Engineer: This site mixes acidic side chains, exposed hydrophobic patches and polar loops, so an antibody must cover greasy surface while satisfying the polar groups beside it. The target is a Bacillus protein of the LprI lysozyme inhibitor family.

Target sequence: MSSLEKQEKHSENTVTTVDIRAEINNNYQLWDNKLNEIYRVLKNNMPANAFETLKSKQIAWIKAKESRVQAIINDPNNGTMALIEADEASYTMTKERCYELVNSYMN

Starting antibody Fv: VH: EVQLQESGPSLVKPSQTLSLTCSVTGDSKSAHRLSWIRKFPGNKLEYMGYIFASGTKVYHPSLKSRISITRDTSKNQHYLQLSSVTTEDTATYYCANLKLEYWGEGTLVTVSA VL: DIVLTQSPATLSVTPGDSVSLSCRASQSIGKDLHWYQQKSHESPRLLIKYATTLESGIPSRFSGSGSGTDFTLSINSVETEDFGMYFCQQDYSVPFTFGGGTKLEIK

A model of the two together, with the target as the first chain:
């Protein structure tokens, strides 16, 4: 996990909304790829009944993330920066989920 | 309740680096995203820069060669550095959450020989 | 950069008067315009967000209107505690900017 945080790009000079979103999305993809890797490892190494419980939790987590993102985008009080806020939520939730799964099932 | 508190020296000499700390208490989620604002004599406000939860930073174009915004999320602290200061950098410096809903008390920094 | 022009620079009124403060944006910013009050020796205080939404705890004599380029903060029946500086601020696009302010003072 800590090596992945070192791979993140943290520009000192992003200038536009497009550049901001691209950087956030690149960092999100690092963690999304890691989450998929963690999930695959757990699927291959857990008893089948324990994995079915995890699978149900992961489906629920995905739905919660998508609902949070849609709530941000659809809030009539959010302005044009809502897309950045939604990207940040996806990033934060995905990174936190990686740590949650590692702490719960791999330590 | 989110609380923000600026700290640092109140007097800085020209050509030196101004260094300020913002301490965040009361809500750990707000500690990841922060803005720095300053108010000049004459009541003009300037957004200096901000940091998003992802660590992405945006600086005011006029400051980008001299400013650094960093954070330590384990200490709930954010840091502002402004290098090569002049008397024109004399201002009250604030930290605030990204949406400017909660502001620190502000700290007056005077740049004088 | 989006320039916010506030007028008048100073507005002198008697308590009980109703007033309107103007903020004009150099380009359309939708409703991504926020109003702040700052009294002497205090930090700015958010009054109105997204042009029209009153922040919790702000007296109902404050209201906001407008969209696009022209925005107004209205104070119905000014009270003695309302004197001070008023700023508009946009978060439509980076860099975020403030207006030059309007000083509301006692006549």
């Amino acid at each position: 996990m800590s090596s992945l945080e070192k791979q993140e790009k943290h520009s000192e000079n992003t200038v536009t909304t497009v550049d901001i979103r691209a950087e956030i999305n690149n960092n999100y993809q690092l963690w999304d790829n890691k989450l998929n890797e963690i999930y695959r490892v757990l699927k291959n190494n857990m008893p089948a009944n324990a994995f079915e419980t995890l699978k149900s939790k992961q489906i629920a987590w995905i739905k919660a993330k998508e609902s949070r993102v849609q709530a941000i985008i659809n809030d009539p009080n959010n302005g044009t920066m809502a897309l950045i806020e939604a990207d940040e939520a996806s990033y934060t939730m995905t990174k936190e989920r990686c740590y949650e799964l590692v702490n719960s099932y791999m330590n | 309740e989110v609380q923000l508190q600026e700290s640092g020296p109140s007097l800085v000499k020209p050509s030196q680096t101004l260094s300020l700390t913002c301490s965040v208490t009361g809500d750990s989620k707000s500690a990841h995203r922060l803005s720095w604002i300053r108010k000049f004599p004459g009541n003009k406000l300037e957004y200096m820069g901000y940091i998003f939860a992802s660590g992405t930073k945006v600086y005011h174009p006029s400051l980008k060669s001299r400013i650094s915004i960093t954070r330590d999320t384990s200490k709930n602290q954010h840091y502002l550095q402004l290098s090569s200061v002049t008397t024109e950098d004399t201002a009250t410096y604030y930290c605030a959450n990204l949406k400017l809903e909660y502001w620190g008390e502000g700290t007056l920094v005077t740049v004088s020989a | 950069d989006i320039v916010l022009t506030q007028s008048p620079a100073t507005l002198s009124v008697t308590p009980g008067d109703s007033v309107s403060l103007s903020c004009r944006a150099s380009q359309s910013i939708g409703k991504d315009l926020h109003w702040y009050q700052q009294k002497s020796h205090e930090s700015p205080r958010l009054l109105i967000k997204y042009a029209t939404t009153l922040e919790s705890g702000i007296p109902s004599r404050f209201s906001g209107s407008g969209s696009g380029t022209d925005f107004t903060l209205s104070i119905n029946s000014v009270e003695t505690e309302d004197f001070g500086m008023y700023f508009c601020q946009q978060d439509y696009s980076v860099p975020f900017t403030f207006g030059g302010g309007t000083k509301l003072e006692i006549k």

Analyst: The structures and binding effects here are a model's presumably reasonable guesses, not measurements. Numbering runs sequentially along each chain. Antibody residues are called heavy or light, and all others are the target's.

Engineer: Heavy F52, in CDR-H2, rests against target I20, I84 and E88. What does heavy F52I do?

Analyst: It brings a large predicted loss. The antibody can no longer be placed reliably, perhaps because isoleucine cannot span that patch as a ring does.

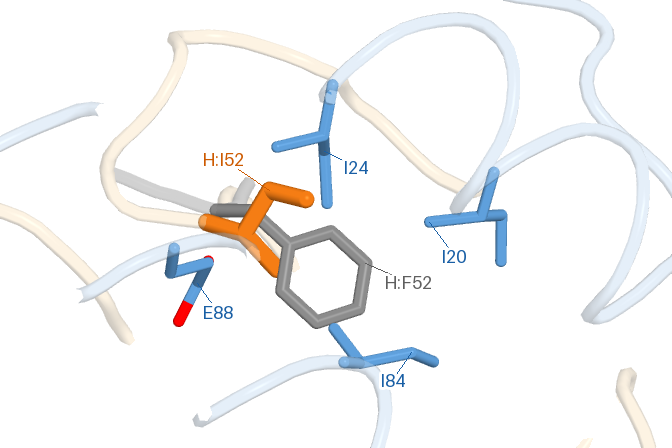
Heavy F52I is shown with the old side chain gray, the new one orange, and target I20, I24, I84 and E88 blue. These views use one predicted model apiece and draw its polar contacts as dashes; the description keeps to bonds found in a majority of the models.

Engineer: Heavy S54 touches I24 and Y91, and hydrogen-bonds to E88 through its hydroxyl and to H10 and E88 through its backbone. What about heavy S54Y?

Analyst: Predicted affinity is far lower, and no dependable pose emerges. Tyrosine is probably too bulky for the space serine occupies.

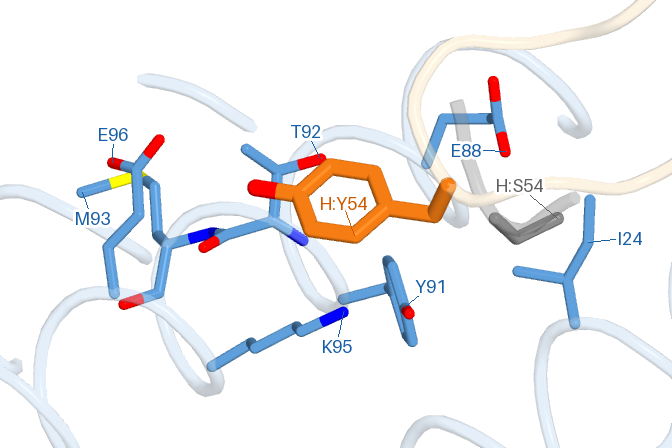
Heavy S54Y is laid onto the earlier design's pose, near target I24, E88 and Y91.

Engineer: Light Y50, in CDR-L2, lies against N77 and N78. How does light Y50L fare?

Analyst: Predicted affinity is essentially unchanged, so the baseline stays. Leucine keeps only the N77 contact, suggesting that the ring is dispensable.

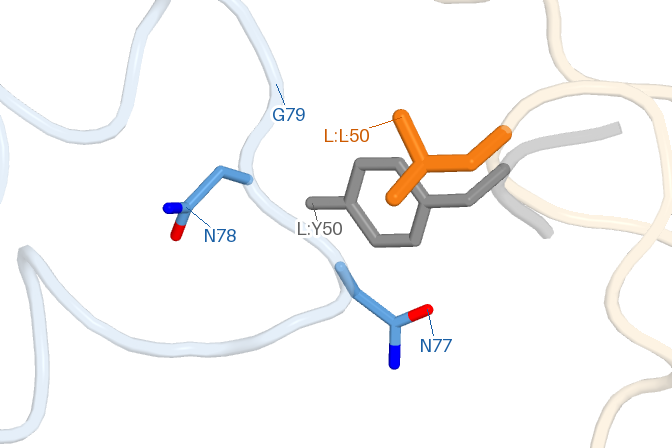
Light Y50L appears beside target N77, N78 and G79.

Engineer: And heavy S54H, replacing the serine that bonds to H10 and E88?

Analyst: The modelled interface deteriorates. Histidine still bonds to both, but its backbone link to E88 goes. Despite some new contacts nearby, heavy T56 and V58 leave I20, so the ring may be displacing the loop.

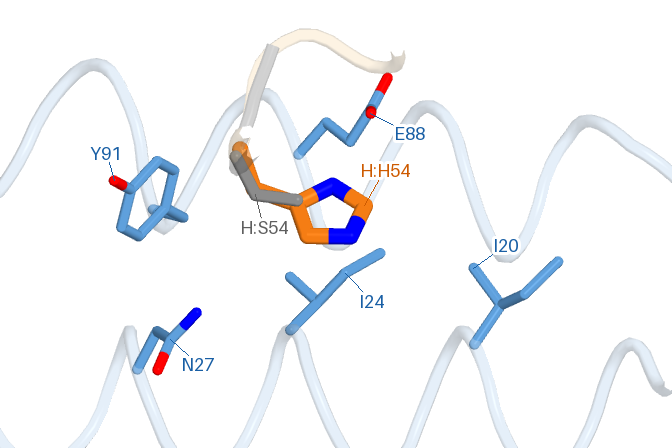
Heavy S54H is drawn with target I20, I24, E88 and Y91.

Engineer: Heavy K57 forms a salt bridge with E12 and a backbone bond to T14. What if heavy K57T is paired with heavy S54T, beside E88?

Analyst: That design gives a predicted loss. Heavy T54 lacks both bonds to E88, and heavy T57 bonds to the S11 backbone in place of its old partners. The salt bridge from heavy R33 to E85 also goes. Either edit could be responsible.

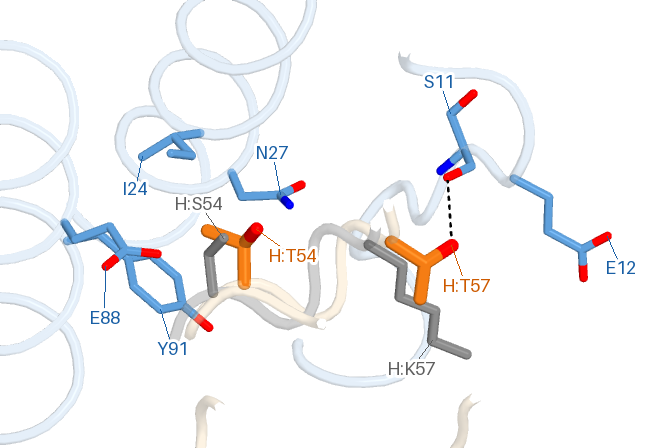
Heavy S54T and K57T are shown with target S11, E12, I24 and E88.

Engineer: Heavy S54K puts a positive charge where serine meets the acidic E88. What follows?

Analyst: A large predicted loss, with no trustworthy placement of the antibody. Fit seems to matter more here than complementary charge.

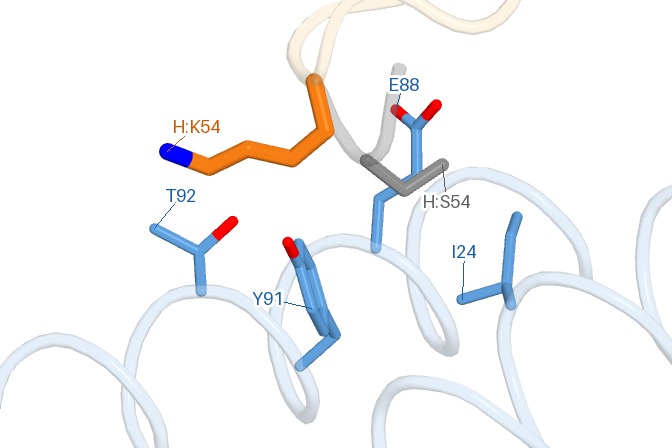
Heavy S54K appears among target I24, E88, Y91 and T92.

Engineer: Back at the tyrosine against N77 and N78, what does light Y50Q do?

Analyst: Predicted affinity is higher, and this becomes the baseline. Glutamine touches N77, heavy K99 gains a hydrogen bond to N78, and light D32 shifts its packing from G79 to T80. Since leucine gave no gain, the polar amide may suit this asparagine-rich surface.

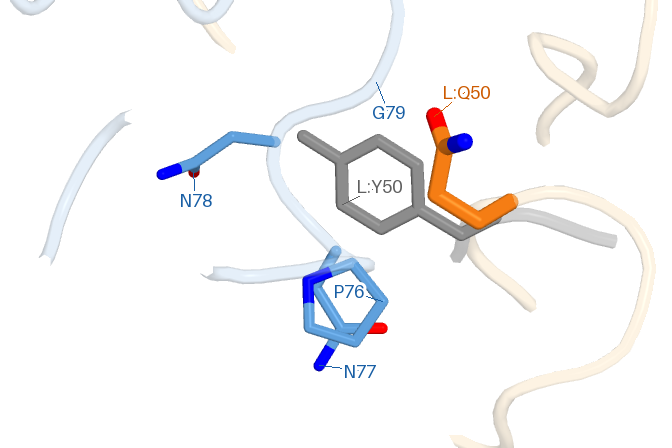
Light Y50Q is drawn beside target P76, N77, N78 and G79.

Engineer: Heavy F52Y adds a hydroxyl to the ring on I20, I84 and E88. What happens?

Analyst: The modelled interface improves, and the edit joins the baseline. Tyrosine keeps all three contacts, while heavy S54 gains a backbone bond to N27, heavy Y59 reaches N13 and heavy K99 reaches E85. Light V94 loses T16. The hydroxyl has no evident bonding partner, so the benefit may be indirect.

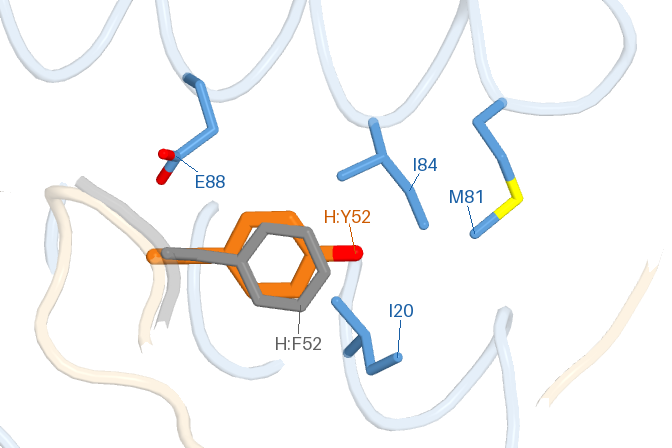
Heavy F52Y is shown against target I20, M81, I84 and E88.

Engineer: Heavy G55 only grazes H10 and E23. How about heavy G55S together with heavy Y52S, which replaces that ring?

Analyst: Predicted affinity is much lower, and the pose becomes uncertain. Losing the ring is a plausible cause, as with isoleucine, but losing glycine's backbone freedom could also contribute.

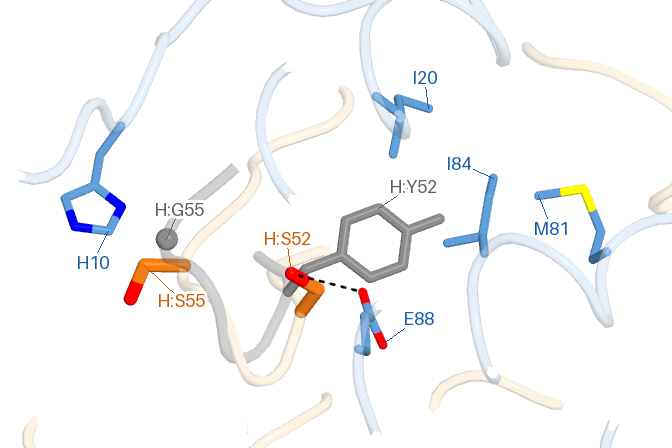
Heavy Y52S and G55S appear with target H10, I20, I84 and E88.

Engineer: Light F96, in CDR-L3, sits on M81. What comes of light F96W?

Analyst: There is no clear predicted change, so phenylalanine stays. Tryptophan merely brushes M81, and its extra surface apparently adds no useful packing.

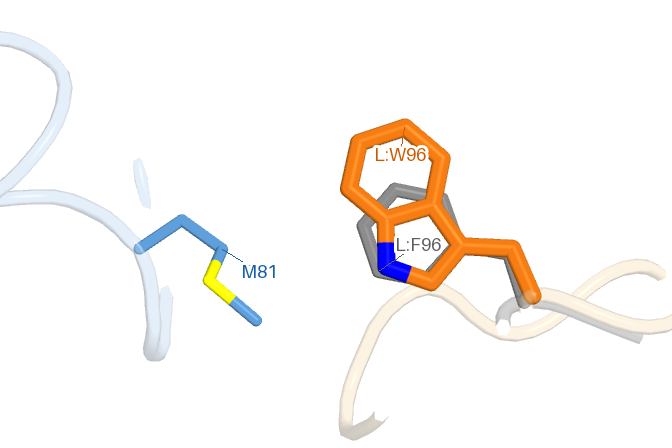
Light F96W is drawn beside target M81.

Engineer: Light D32, in CDR-L1, hydrogen-bonds to both the backbone and side chain of T80. And light D32E?

Analyst: The result is a predicted loss. Glutamate touches G79 and T80 but keeps only the bond to the backbone, and light T53 loses a bond to N77. The charge is the same, so the extra length probably spoils the geometry.

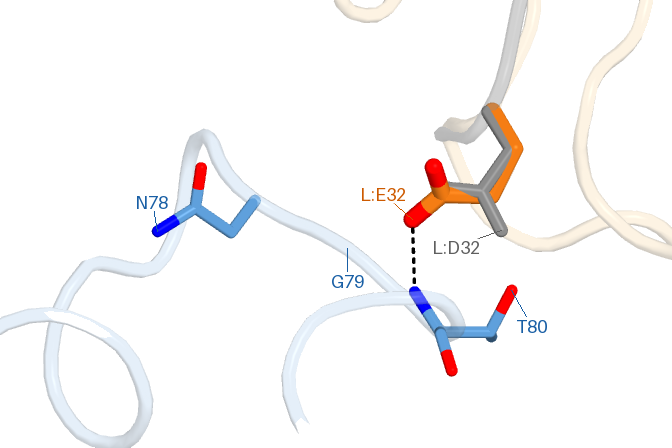
Light D32E is shown with target N78, G79 and T80.

Engineer: In CDR-L3, light D91 hardly reaches M81, and light P95 has no consistent target contact. What do light D91T and P95L do together?

Analyst: They give a predicted gain, and both enter the baseline. Threonine only skims T80 and M81, and leucine makes no lasting contact. Light V94 gains packing against T16 and I20, though a few heavy-chain contacts go, including the bond from heavy K57 to T14. The loop may settle differently, but neither edit can be credited alone.

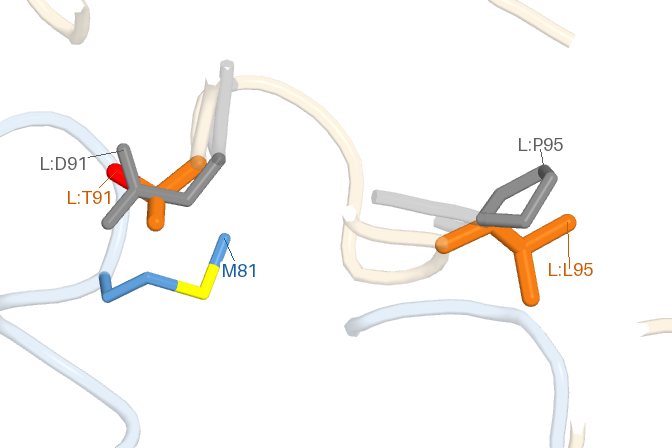
Light D91T and P95L appear with target M81.

Engineer: Suppose heavy S54T is combined with light D32L, changing the residues that bond to E88 and T80, respectively?

Analyst: The modelled interface deteriorates sharply. Threonine loses the bonds to E88 and N27, while leucine leaves T80 for N77 and N78. The bonds from light T53 and heavy K99 to those asparagines also vanish. Losing polar anchors on both chains probably explains it.

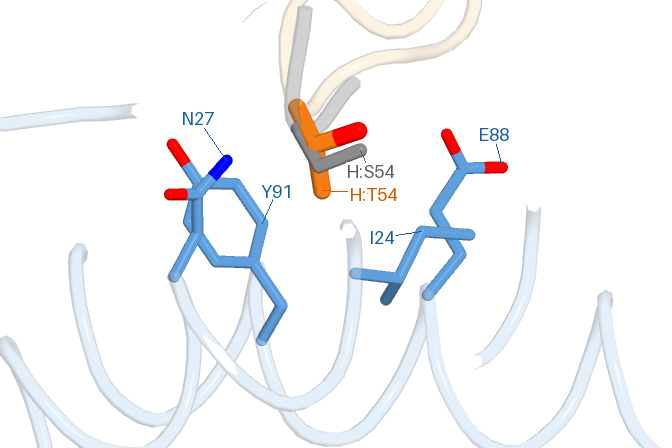
Heavy S54T is drawn with target I24, N27, E88 and Y91.

Engineer: Heavy K57 still pairs with E12, and heavy V58 rests on I20. What about heavy K57R with V58A?

Analyst: Predicted affinity is lower. Arginine makes a backbone bond to T14 but no salt bridge, and heavy Y59 loses its bond to E12. Alanine leaves I20 and just grazes T14. Either the lost charge pairing or the lost hydrophobic contact could matter.

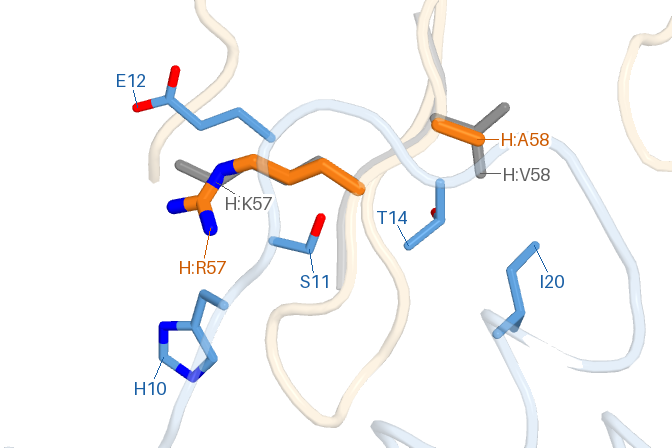
Heavy K57R and V58A are shown near target E12, T14 and I20.

Engineer: Light Q50 lies against N77. How does light Q50H compare?

Analyst: It yields a predicted loss. Histidine keeps that contact and bonds to the N77 backbone, and light T91 and Y92 gain backbone bonds to T80. However, light D32 loses packing on T80, as does light T53 on N77. These mixed changes do not clearly explain the result.

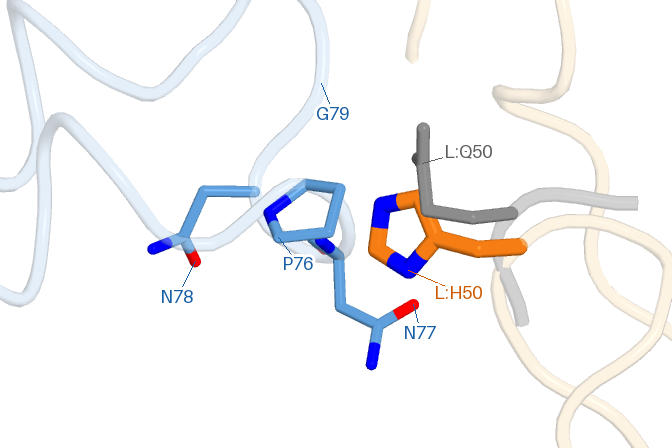
Light Q50H appears beside target P76, N77, N78 and G79.

Engineer: Which design is best overall?

Analyst: The one carrying heavy F52Y with light Y50Q, D91T and P95L. Its predicted affinity is far higher than the starting antibody's, and its interface is modelled with confidence.

Its sequence is: VH: EVQLQESGPSLVKPSQTLSLTCSVTGDSKSAHRLSWIRKFPGNKLEYMGYIYASGTKVYHPSLKSRISITRDTSKNQHYLQLSSVTTEDTATYYCANLKLEYWGEGTLVTVSA VL: DIVLTQSPATLSVTPGDSVSLSCRASQSIGKDLHWYQQKSHESPRLLIKQATTLESGIPSRFSGSGSGTDFTLSINSVETEDFGMYFCQQTYSVLFTFGGGTKLEIK

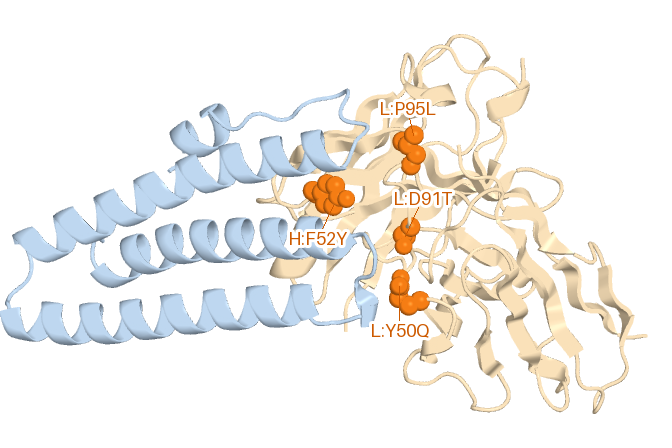
The final complex shows the target in pale blue and the antibody in pale orange, with the edited side chains as orange spheres.

Engineer: So what does this target want from a binder?

Analyst: On the heavy chain, the predictions favor an aromatic ring at 52, preferably tyrosine, over I20, I84 and E88, and a small serine at 54 bonding to E88. They also favor keeping heavy K57 paired with E12 and heavy V58 on I20, although that evidence comes from combined edits. Heavy R33 bridges to E85 and E88 but is never varied.

On the light chain, they favor a short aspartate at 32 for T80, glutamine at 50 beside N77, and threonine 91 with leucine 95 around the hydrophobic contacts of light V94. Phenylalanine suffices at light 96 for M81. They argue against removing the ring at heavy 52, enlarging heavy 54, lengthening light 32, or assuming that extra hydrogen bonds alone make a better interface.